Researcher: The target is MobC, a plasmid mobilization relaxosome protein from Bacteroidales. Its site is a mostly helical surface in the C-terminal half, mixing hydrophobic, polar and charged side chains.

Target sequence: MKSPKNPNRPRGGRPPKPETERLKRRLVVCLTETDYDALCRKARVAGLVCAEYARRALARSIVRARMTPEMLTLLRQLTGMANNLNQLARMAHVAGYGRDAATLAALVDRIDTLLTRIDKLP

Starting minibinder: SDEDERYLRQLEEYLAELTELRNEAVRMRANYVRRYEAAPDDDPRAAGYKKAILNLAQLIGDAAGGIANLRRAIAETRERIRRQRARQ

Modeller: The structures and outcomes here are computed rather than measured, so every effect on binding is a prediction. The binder meets the site with two helices. Each trial edits the parent sequence, meaning the best design so far.

Researcher: What does Tyr32Ala do in the binder's first helix?

Modeller: It is predicted to be harmful and is dropped. Tyrosine rests against target Asp100 and hydrogen-bonds to it, whereas alanine has no lasting contact, which probably explains the loss.

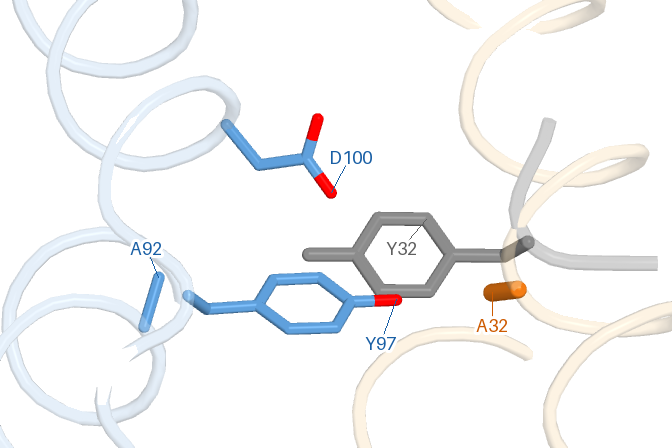
Tyr32Ala, with the old side chain in gray, the new in orange, and target Ala92, Tyr97 and Asp100 in blue. These views use one predicted model apiece and draw its polar contacts as dashes; the text counts only contacts that most of the models share.

Researcher: And Ala63Met, in the second helix?

Modeller: It scores far below the parent sequence. Alanine sits against target Met81, and methionine may be too large for that space. The edited complex has no reliable predicted arrangement, so its contacts are unknown.

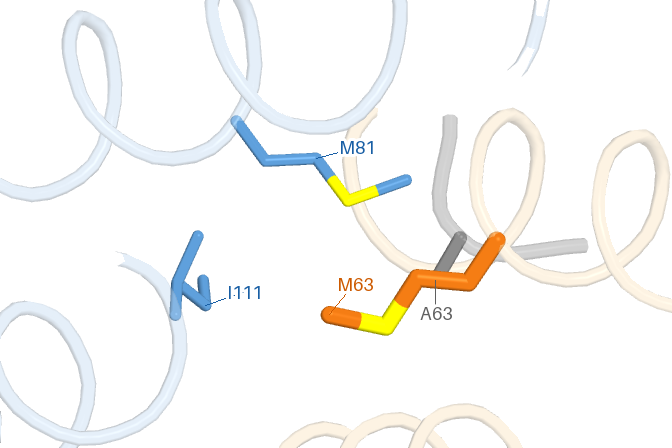
Ala63Met beside target Met81 and Ile111.

Researcher: What about Ala63Ile?

Modeller: The calculation strongly disfavors it, and again the binder cannot be placed with confidence. Both flexible and branched replacements fare badly, suggesting little room beside target Met81. Alanine stays.

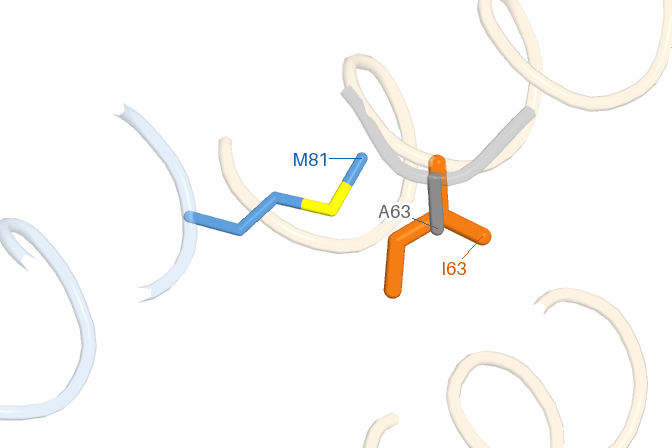
Ala63Ile beside target Met81.

Researcher: How does Glu13Met fare in the first helix?

Modeller: It is predicted to be harmless, but brings no gain and is not kept. A salt bridge to target Arg117 gives way to glancing contact with Leu114 and Arg117, and binder Asn69 loses its hydrogen bond to target Gln77. That salt bridge appears dispensable.

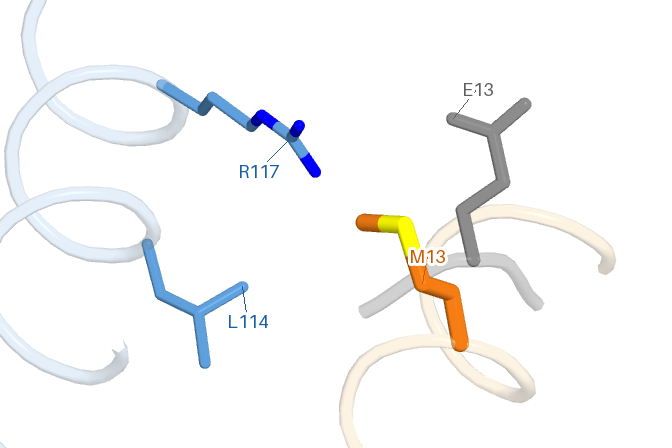
Glu13Met with target Leu114 and Arg117.

Researcher: Next door, what does Tyr14Phe do?

Modeller: It is expected to enhance affinity and enters the parent sequence. The ring keeps its contacts with target Leu114, Arg117, Ile118 and Leu121, while losing Met71 and a hydrogen bond to the Arg117 backbone. This largely hydrophobic patch may prefer a ring without a hydroxyl, which is costly to take out of water.

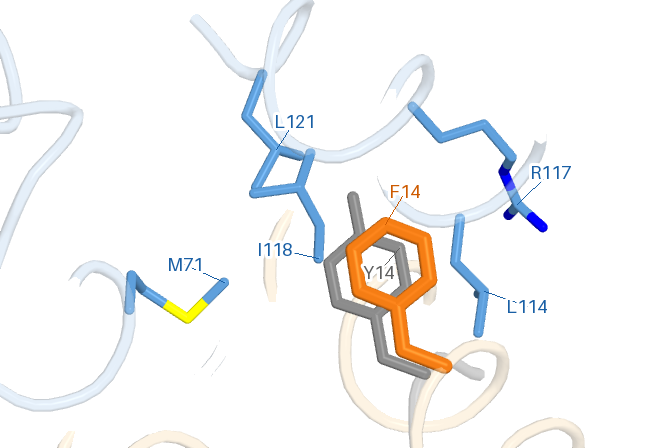
Tyr14Phe among target Met71, Leu114, Arg117, Ile118 and Leu121.

Researcher: And Leu21Ile, two turns along?

Modeller: It outperforms the parent sequence in silico and is carried forward. Leucine contacts target Ile111, while isoleucine also reaches Leu107 and Arg110. Branching nearer the backbone seems to fit the same hydrophobic volume better against this target helix.

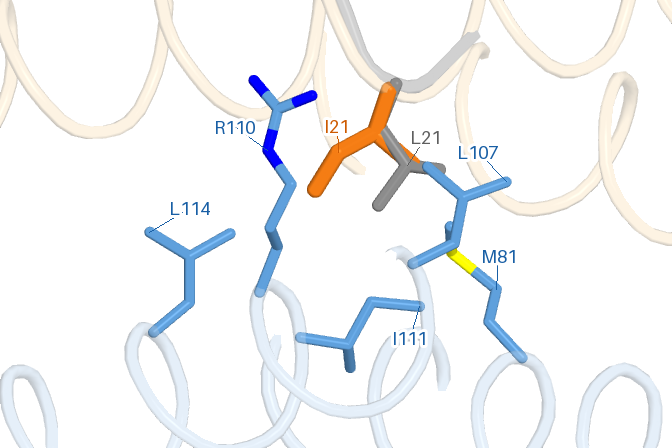
Leu21Ile among target Met81, Leu107, Arg110, Ile111 and Leu114.

Researcher: What about the neighbouring edit Glu20Ala?

Modeller: It scores about level with the parent sequence, which stays as it is. Glutamate and alanine both only graze target Arg110, so this charge seems to contribute little.

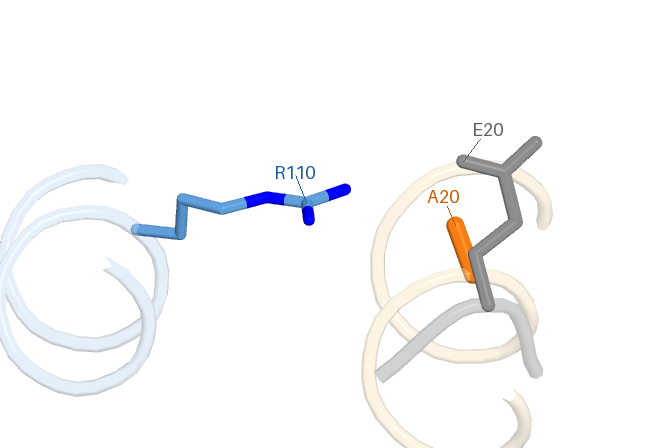
Glu20Ala beside target Arg110.

Researcher: What happens with Leu56Asp in the second helix?

Modeller: It is expected to reduce affinity and is set aside. Leucine lies against target Leu88, which aspartate scarcely reaches. A short, charged side chain is probably a poor partner for that hydrophobic residue, even though binder Met28 gains contact with target Leu107.

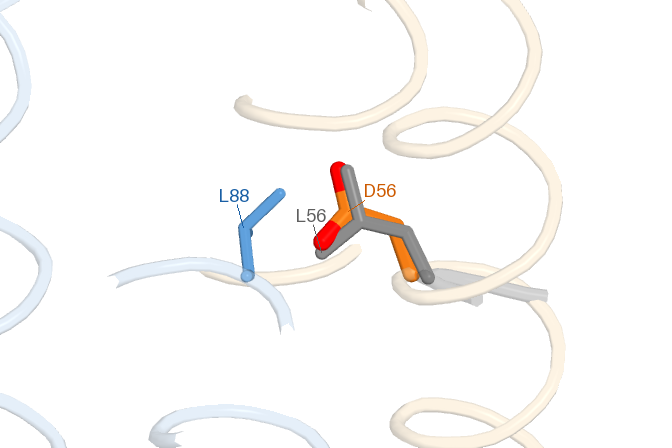
Leu56Asp beside target Leu88.

Researcher: Back in the first helix, how does Phe14Gln do?

Modeller: It underperforms in silico. Glutamine retains target Leu114 but loses Arg117, Ile118 and Leu121, and binder Glu13 loses its salt bridge. Binder Leu18 picks up target Leu114, but that apparently cannot replace the ring's broad hydrophobic cover.

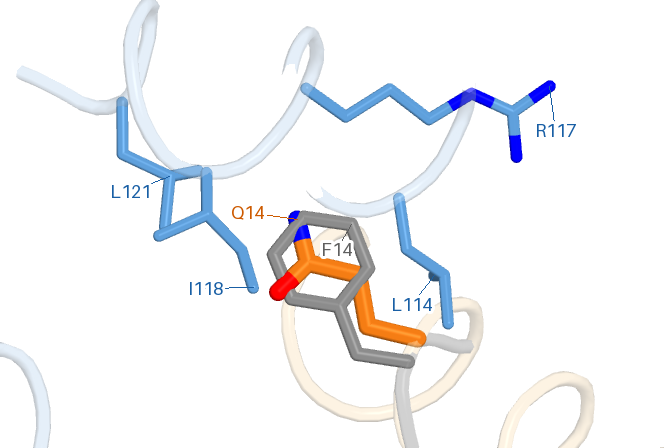
Phe14Gln with target Leu114, Arg117, Ile118 and Leu121.

Researcher: And Phe14Trp?

Modeller: This edit is disfavored by the calculation, so phenylalanine stays. Tryptophan keeps the same partners and adds target Met71, while binder Arg45 gains target Tyr97. However, binder Gln10 loses target Leu121 and binder Glu17 loses target Leu114. The larger ring may displace its neighbours.

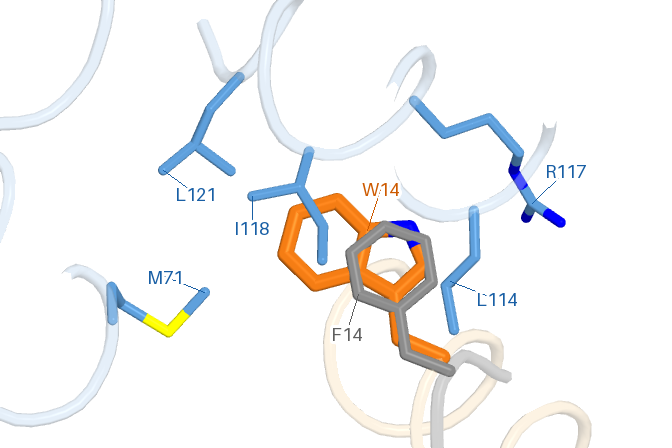
Phe14Trp among target Met71, Leu114, Arg117, Ile118 and Leu121.

Researcher: What does Glu17Tyr do, one turn on?

Modeller: It is predicted to be very harmful and is dropped. Both side chains contact target Leu114, but tyrosine gives up the salt bridge to Arg110. Binder Asn69 also loses target Thr73. The charge pair probably matters here, though the ring's bulk could contribute.

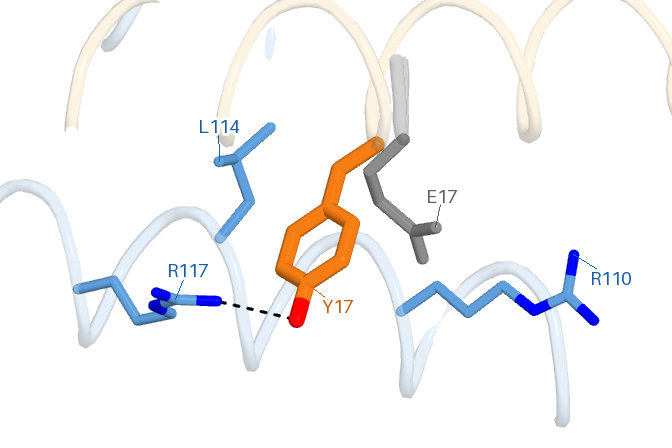
Glu17Tyr with target Arg110, Leu114 and Arg117.

Researcher: How about Asn55Ile in the second helix?

Modeller: The calculation is roughly indifferent, and asparagine stays. It only brushes target Leu88 and Met91, whereas isoleucine settles against Asn84, Gln87 and Leu88. The extra contact brings no clear benefit, perhaps because those surroundings are partly polar.

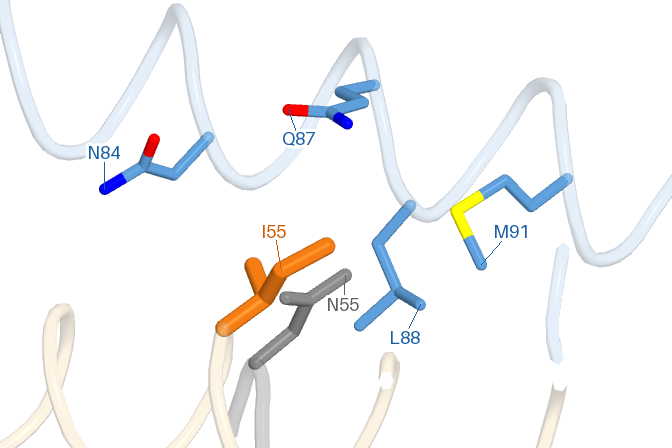
Asn55Ile with target Asn84, Gln87, Leu88 and Met91.

Researcher: And Ile21Phe in the first helix?

Modeller: It is expected to reduce affinity sharply, so isoleucine is retained. The ring keeps target Leu107 and Ile111, loses Arg110 and reaches across to Met81 and Leu85. Binder Asn69 loses target Thr73. The added bulk may wedge into the interface and disturb its fit.

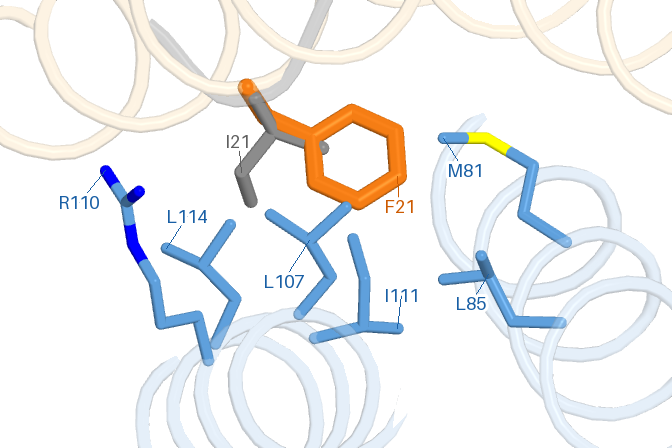
Ile21Phe among target Met81, Leu85, Leu107, Arg110, Ile111 and Leu114.

Researcher: What about Ala52Gly in the second helix?

Modeller: It is predicted to be harmless, with too little change to adopt. Either residue makes only faint contact with target Leu88, so the methyl group seems to matter little. Binder Arg45 gains a hydrogen bond to target Tyr97 without evident benefit.

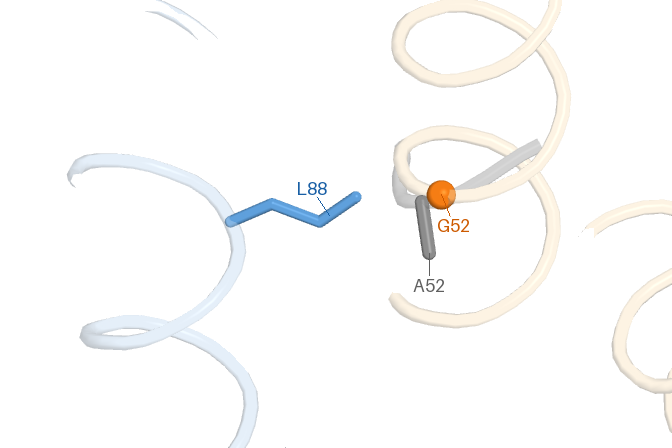
Ala52Gly beside target Leu88.

Researcher: Further along that helix, what does Leu59Val do?

Modeller: It is predicted to be helpful and joins the parent sequence. Valine contacts target Met81 and Leu85, just as leucine does. Meanwhile, binder Asn55 gains a hydrogen bond to the backbone of target Asn84 and firmer contact with Leu88. The shorter side chain may let the helix settle closer.

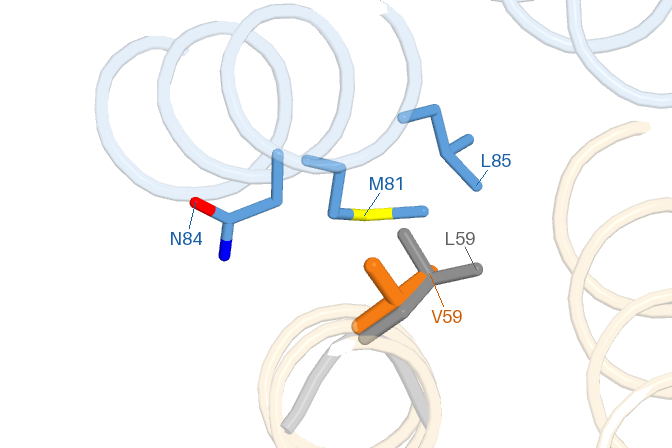
Leu59Val with target Met81, Asn84 and Leu85.

Researcher: How does Leu18Tyr fare in the first helix?

Modeller: It scores far below the parent sequence and is discarded. Leucine touches target Met81, while tyrosine adds Leu74, Leu78, Leu114 and a hydrogen bond to the Leu74 backbone. Binder Arg35 gains target Tyr97, but binder Tyr7, Leu11 and Ile21 lose target Leu121, Met71 and Leu107, respectively. Accommodating the ring probably disrupts packing along the helix.

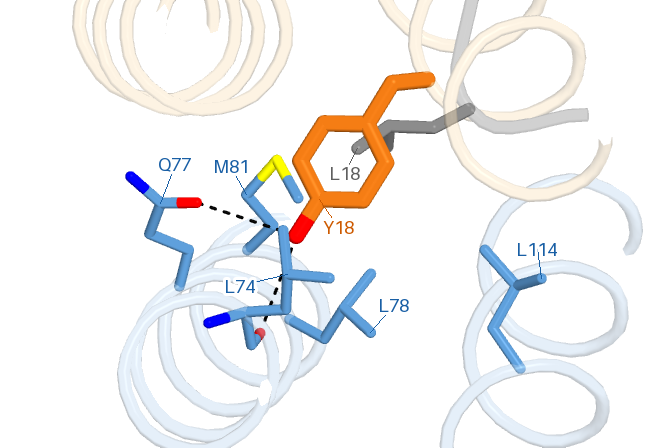
Leu18Tyr among target Leu74, Gln77, Leu78, Met81 and Leu114.

Researcher: Which design is best overall?

Modeller: The one combining Tyr14Phe, Leu21Ile and Leu59Val. It scores far above the start and has a confidently predicted interface.

Final sequence: SDEDERYLRQLEEFLAELTEIRNEAVRMRANYVRRYEAAPDDDPRAAGYKKAILNLAQVIGDAAGGIANLRRAIAETRERIRRQRARQ

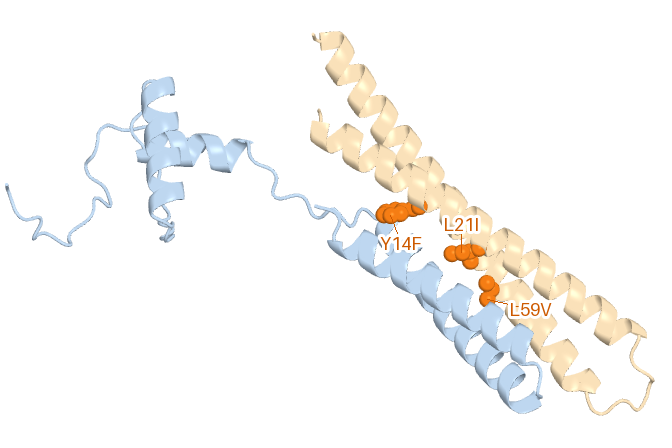
The final complex, with the target in pale blue, the binder in pale orange, and the Tyr14Phe, Leu21Ile and Leu59Val side chains as orange spheres.

Researcher: So what does this target want from a binder?

Modeller: The predictions favor hydrophobic side chains of closely matched size. On the binder's first helix, that means Phe14 against target Leu114, Ile118 and Leu121, Leu18 against target Met81, and Ile21 against target Leu107 and Ile111. On the second, it means Leu56 against target Leu88, with compact Val59 and small Ala63 against target Met81.

They also favor polar partners in two places: acidic binder Glu17 for target Arg110, and hydrogen-bonding binder Tyr32 for target Asp100. Binder positions 13, 20, 52 and 55 tolerate the edits tried.

The predictions disfavor the aromatic replacements tried at binder positions 17, 18 and 21, extra bulk at 63, glutamine or tryptophan at 14, alanine at 32 and aspartate at 56. A side chain that touches more of MobC is not necessarily better, especially when its neighbours lose contact.